# Mutating a minibinder against a WapI family immunity protein

The target is a WapI family immunity protein from Methylophilaceae.

Target sequence: MKLAGHAFECEIDLSHTDSEGWMDATVKVKTHRFHGAYTCTIQKSEWLLLIETLKNLDLSVGKKTELKWWNMEENIYFKFKLSALGSLEIEYKFSPENSRVGPVLSGSFSADQSYIRTWESSALQEVGNAL

Starting binder: GDSDEDEEDELESDEELRQDIEEAIRLLLELMQRDDDDEEAQQFRMQIRQVLRMIRKGRGGRDRGKRKEAMEELAALLQALKAFLSQ

Predicted complex (target, then binder):
Amino acid sequence: MKLAGHAFECEIDLSHTDSEGWMDATVKVKTHRFHGAYTCTIQKSEWLLLIETLKNLDLSVGKKTELKWWNMEENIYFKFKLSALGSLEIEYKFSPENSRVGPVLSGSFSADQSYIRTWESSALQEVGNAL
Amino acid sequence: GDSDEDEEDELESDEELRQDIEEAIRLLLELMQRDDDDEEAQQFRMQIRQVLRMIRKGRGGRDRGKRKEAMEELAALLQALKAFLSQ
Repeated sequence: MKLAGHAFECEIDLSHTDSEGWMDATVKVKTHRFHGAYTCTIQKSEWLLLIETLKNLDLSVGKKTELKWWNMEENIYFKFKLSALGSLEIEYKFSPENSRVGPVLSGSFSADQSYIRTWESSALQEVGNAL
Repeated sequence: GDSDEDEEDELESDEELRQDIEEAIRLLLELMQRDDDDEEAQQFRMQIRQVLRMIRKGRGGRDRGKRKEAMEELAALLQALKAFLSQ
């Protein structure tokens, strides 16, 4: 899956679904000045909820809306802030170890309503890759 | 054969656990849409994550007793969380 906007790119590749729905995730993030890469665990239903969150965000176009998504280990966090006029600000936090002393990459990037369906389509495509 | 029945029973048990995990995750994401200032909501988030980690780490039978205990705790937390979210 590729989630991109202004001066921001995140790639999350899913693989190897086990019998409980746990998947390996490879995360690559690139901002204007910083980049990082790590692996973490995502449960299949968490990924499906990301897709649902993006669908709900798209359905909310025209209304001021704020939706959050993260995986349970809190390695990946997004807050999607949609304005009534269709502008979008995304706050992010990448925490490879989710620890008080571990590295964290956080910030925000801009997009607009037209990006939401691109993110949703990319996330849907990734489900097929993980199976 | 009997091995087919054993395999099917394992798949059904795995499916039941997977459904409980999925329910926990669904409720956890719903809880996450609330303000981070809610101390009770934060306690539920921490407890559910800890229980799910114990269940995942216990895969492969290395710590079946603790894994089973965590599965029972998950069931209790799910009921408590459903009550909390319906307020």

All structures and outcomes are computed rather than measured, with each effect drawn from a comparison of predicted interfaces.

## Trial 1: L52R/R56H

With L52R/R56H in binder helix 2, predicted affinity is lower than for the starting design, which remains the parent (the best design so far). L52 packs against target M72, while R56 lies against target W22, T41 and E73 and forms a salt bridge with E73. The new R52 takes over these contacts, and the shorter H56 reaches only W22. Relocating the arginine apparently fails to replace the original pairing of a hydrophobic residue and a long cation.

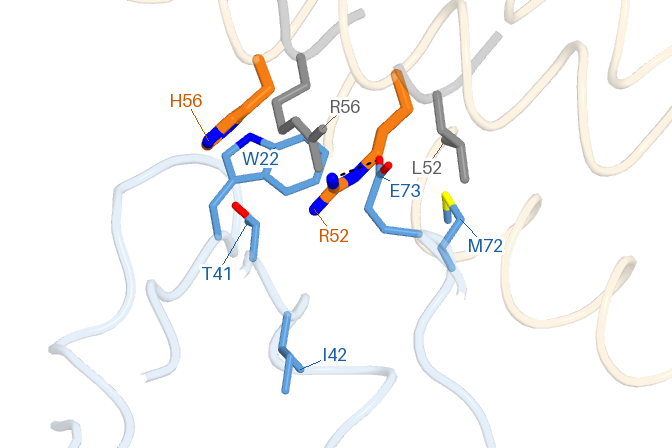
L52R/R56H near target W22, T41, M72 and E73, with old side chains in gray, new ones in orange and target residues in blue. Only one of the repeated predictions is pictured each time, with dashes for its possible hydrogen bonds; the text counts only contacts that most of the models share.

## Trial 2: M32F/R53H

M32F/R53H is predicted to be tolerated but brings no gain, so the parent stays. In helix 1, F32 keeps the methionine's contact with target W70, adds packing on K68 and Y77, and hydrogen-bonds to K68 through its own backbone. In helix 2, H53 trades the salt bridge to target E73 for a hydrogen bond. Gains and losses may cancel.

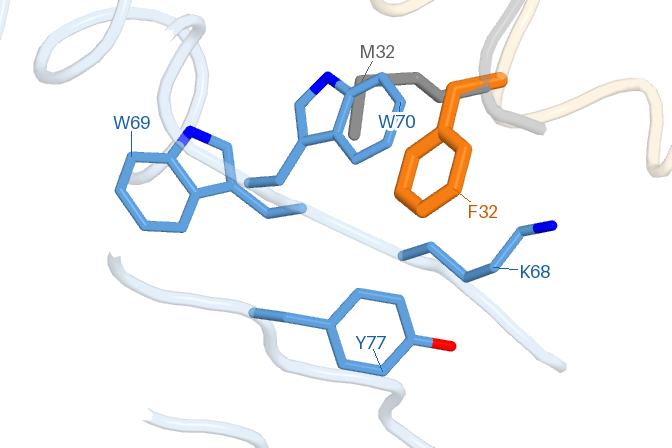
M32F beside target K68, W69, W70 and Y77.

## Trial 3: Q33S/R49F

The calculation strongly disfavors Q33S/R49F, and the pair is dropped. In the parent, Q33 of helix 1 packs on target K68 and hydrogen-bonds to its backbone, while R49 of helix 2 forms a salt bridge with target E74. Serine has less reach and phenylalanine has no charge, but the mutant cannot be placed reliably on the target, so its contacts are unknown.

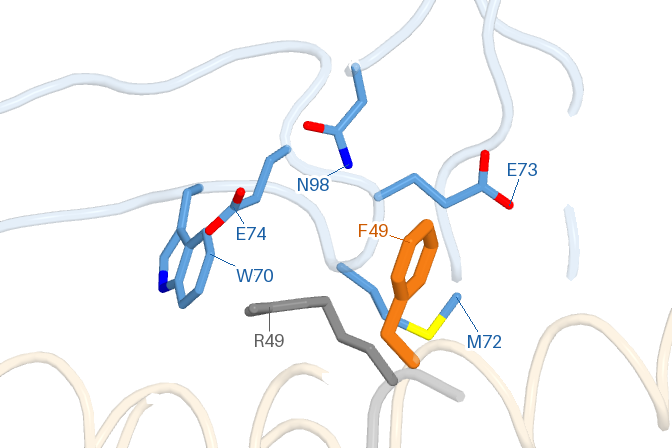
R49F with target W70, M72, E73 and E74.

## Trial 4: I25V/L29V

The modelled interaction gets weaker with I25V/L29V in helix 1, and neither is kept. V25 retains the isoleucine's contacts with target Q43 and E46 and adds S45. V29 still touches target L49 but no longer reaches W69. Valine is smaller and suits helices poorly, so the pair probably fills this surface less well.

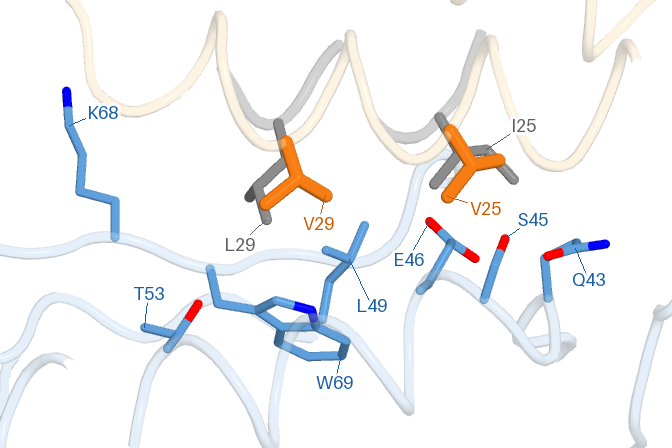
I25V/L29V facing target Q43, S45, E46, L49 and W69.

## Trial 5: E22Q/R67Q

E22Q/R67Q is computed to be unfavorable and is discarded. Position 22 in helix 1 packs on target S45 either way, whereas Q67 in helix 3 gives up the arginine's salt bridge to target E20. That loss is the likelier cause, even though binder R59 now pairs with E20.

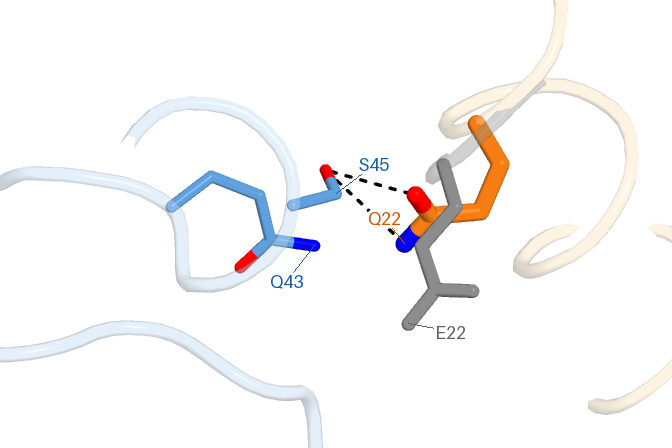
E22Q beside target Q43 and S45.

## Trial 6: L17N/R49M

Predicted affinity is lower for L17N/R49M, leaving the parent unchanged. L17 in helix 1 only grazes target E20, and N17 makes no lasting contact. M49 still lies against target E74 but cannot form a salt bridge, which may leave that carboxylate short of a polar partner.

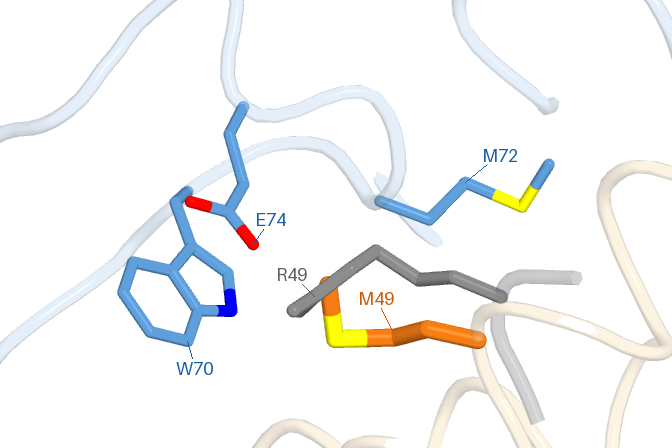
R49M near target W70, M72 and E74.

## Trial 7: D14R/R45F

D14R/R45F is predicted to be advantageous and becomes the parent. Position 14 in helix 1 has no persistent target contact before or after, and binder R18 loses its packing on target E20. In helix 2, F45 rests on target W70 as the arginine did. An aromatic ring plausibly suits the indole better, though the added positive charge at 14 could also help near the target's acidic loop.

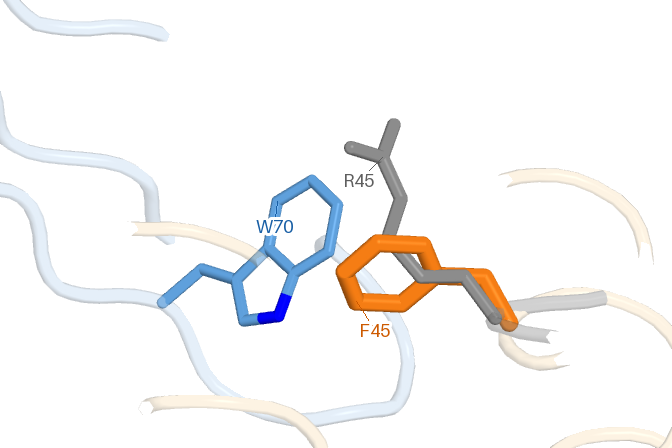
R45F against target W70.

## Trial 8: R26Q/R59Q

The modelled interaction is essentially unchanged by R26Q/R59Q, which is not adopted. Position 26 in helix 1 just brushes target L49 in both forms. In the loop after helix 2, Q59 replaces a salt bridge to target D18 with hydrogen bonds to D18 and E20, suggesting that a neutral donor can serve here.

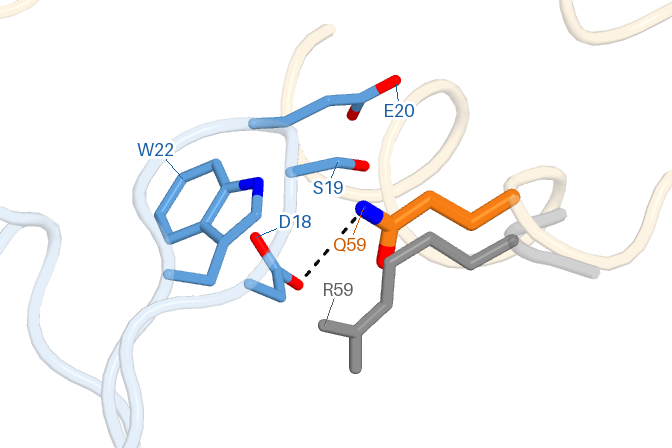
R59Q beside target D18, S19, E20 and W22.

## Trial 9: I25L/L28Y

The calculation favors I25L/L28Y, and both helix 1 mutations are carried forward. L25 keeps the contacts with target Q43 and E46. L28 had no stable partner, whereas Y28 packs on target W70 and hydrogen-bonds to both W70 and the M72 backbone. Binder R26 also gains a salt bridge to target E52. The tyrosine, offering a ring and a hydroxyl, is the likelier contributor, but it is not tested alone.

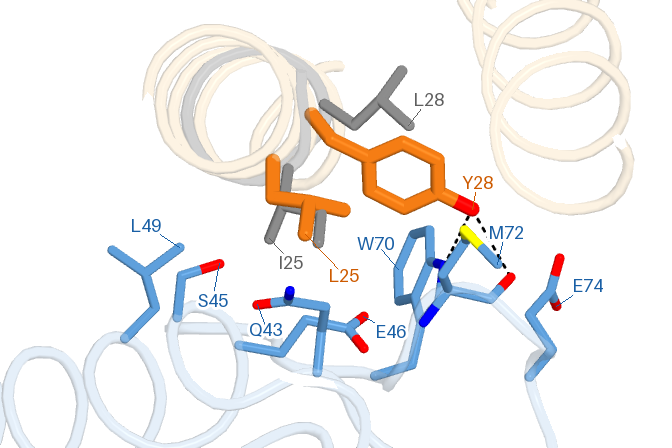
I25L/L28Y with target Q43, E46, W70 and M72.

## Trial 10: E8R/L52I

E8R/L52I is predicted to be highly damaging and is rejected. Position 8 in helix 1 stays clear of the target, and I52 touches target W22 and M72 just as L52 does in the parent. The losses lie elsewhere: binder E22 leaves target S45, L25 shifts from target Q43 to S45, and R26 loses its salt bridge to target E52.

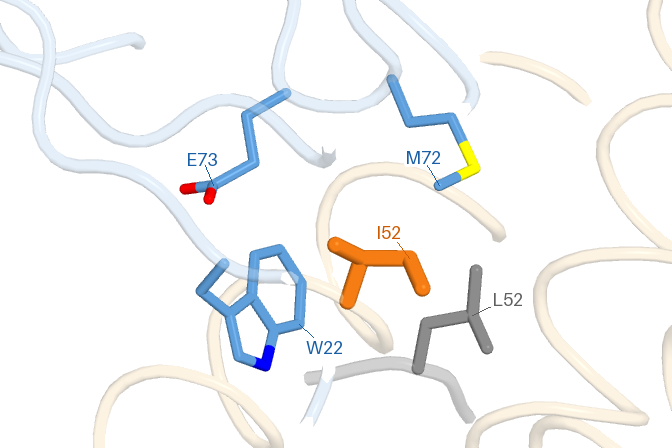
L52I near target W22, M72 and E73.

## Trial 11: V51I/L52I

Predicted affinity is also much lower with V51I/L52I, so the parent stands. Position 51 in helix 2 has no steady target contact in either form, and I52 again touches target W22 and M72. The same helix 1 contacts disappear as in trial 10. This points to the shared L52I, whose branch near the backbone may alter how the binder sits.

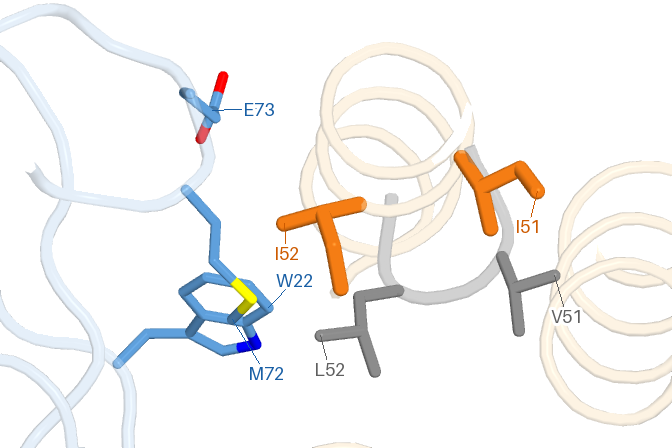
V51I/L52I with target W22, M72 and E73.

## Trial 12: Y28F/R53A

The modelled interaction gets much weaker with Y28F/R53A, and neither is retained. F28 packs on target W70 and M72 but lacks the hydroxyl for the tyrosine's hydrogen bonds. A53 loses the salt bridge to target E73 and hardly reaches that residue. Either polar loss could be responsible.

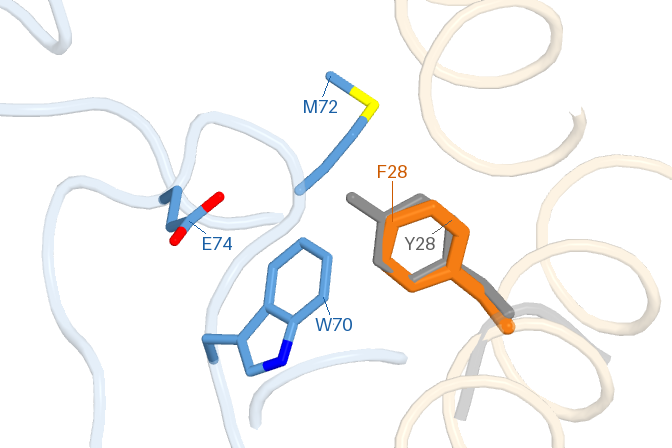
Y28F beside target W70, M72 and E74.

## Trial 13: R18L/R49Q

R18L/R49Q is computed to be favorable and gives the new parent. In helix 1, L18 exchanges a hydrogen bond to the target S19 backbone for packing on E20. Q49 replaces packing on target M72 and a salt bridge to E74 with hydrogen bonds to the M72 backbone and E74. Read alongside trials 3 and 6, this suggests that position 49 needs polarity more than charge, although other mutations accompany it each time.

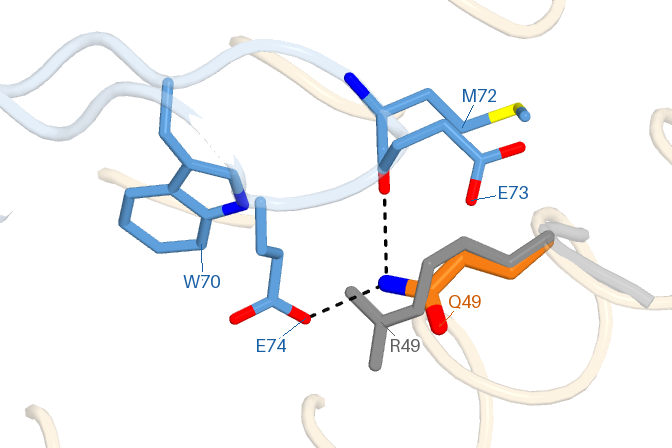
R49Q facing target M72, E73 and E74.

## Trial 14: Q33N/R67K

Q33N/R67K is strongly disfavored by the calculation and is set aside. N33 keeps the packing and backbone hydrogen bond to target K68 and adds contact with L67, while K67 preserves the salt bridge to target E20. However, the backbone of binder R34 loses its hydrogen bond to target K68, and binder R59 stops packing on E20. The shorter side chains may hold their partners only at a cost to neighboring contacts.

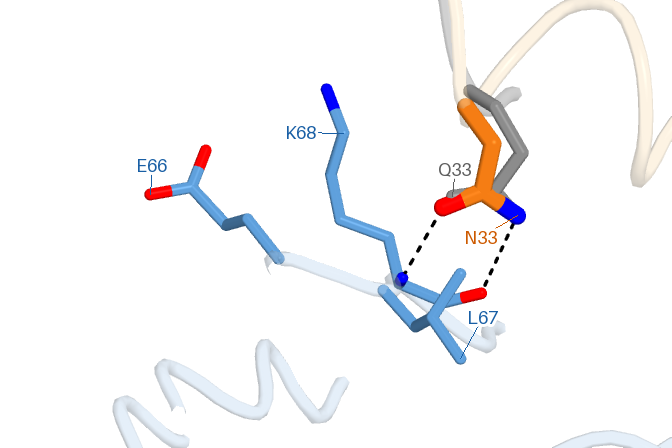
Q33N beside target E66, L67 and K68.

## Trial 15: R26Y/Q33N

Predicted affinity is far lower for R26Y/Q33N, and the parent is kept. Y26 gives up the salt bridge to target E52 and most of the contact with L49. N33 again holds target K68 while binder R34 loses its backbone hydrogen bond there. The recurrence suggests that glutamine's length matters, though Y26 may add to the penalty.

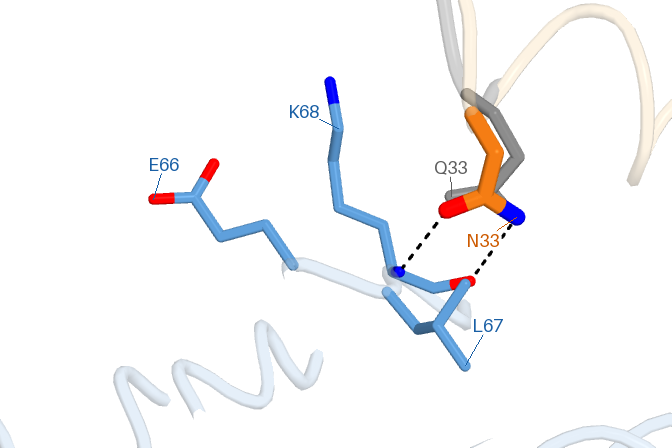
Q33N with target E66, L67 and K68.

## Trial 16: R14L/L17Y

R14L/L17Y in helix 1 is computed to be very unfavorable and is not kept. L14 retains the contact R14 now makes with target S19 and adds E20. Y17, replacing a leucine that scarcely met E20, packs on it and hydrogen-bonds to target E20 and W22. Meanwhile, binder R26, Y28 and R59 lose packing on target L49, W70 and E20, respectively. The bulky ring may displace the binder, and removing a cation near the acidic loop may also cost.

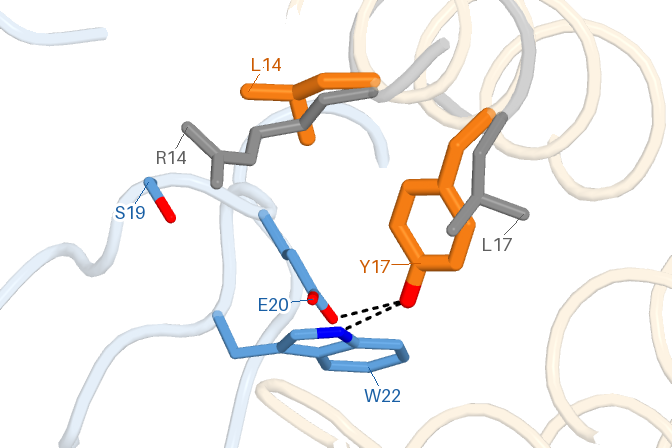
R14L/L17Y near target S19, E20 and W22.

## The resulting design

The best design is that of trial 13, carrying D14R/R18L/I25L/L28Y/R45F/R49Q. Its predicted affinity is much higher than that of the starting binder, and its interface is modelled with confidence.

Final binder: GDSDEDEEDELESREELLQDIEEALRLYLELMQRDDDDEEAQQFFMQIQQVLRMIRKGRGGRDRGKRKEAMEELAALLQALKAFLSQ

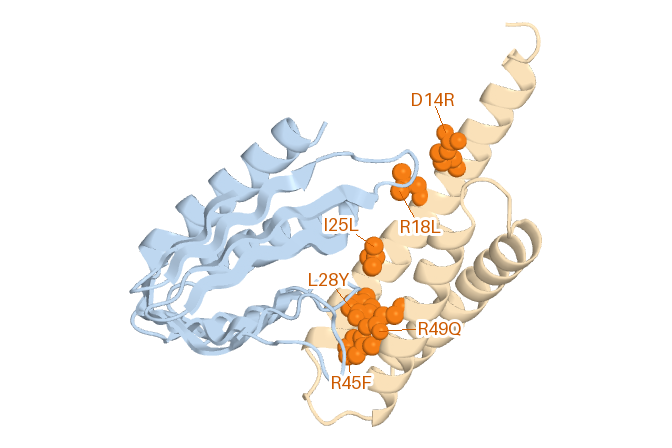
The final complex, with the target in pale blue, the binder in pale orange and side chains that differ from the start as orange spheres.

## What the predictions favor

Because mutations come in pairs, single-position preferences remain inferences. The predictions favor surrounding target W70 with binder Y28, M32 and F45, with the tyrosine also supplying a hydrogen bond. Leucines suit binder position 25 against target Q43 and E46, position 29 against L49 and W69, and position 52 against M72.

The target's acidic residues call for cations or hydrogen-bond donors: binder Q49 for E74, R53 and R56 for E73, R59 (or glutamine) for D18, R67 for E20 and R26 for E52. Target K68 is best met by binder Q33 at its backbone, with binder D36 pairing with its charge and that of K79.

The calculations argue against isoleucine at binder position 52, shorter side chains at 33 or 67, the valine pair at 25 and 29, and nonpolar residues at 49. They also disfavor stripping the polar groups from 28 and 53 together, and adding contacts around 14 and 17 at the expense of established packing.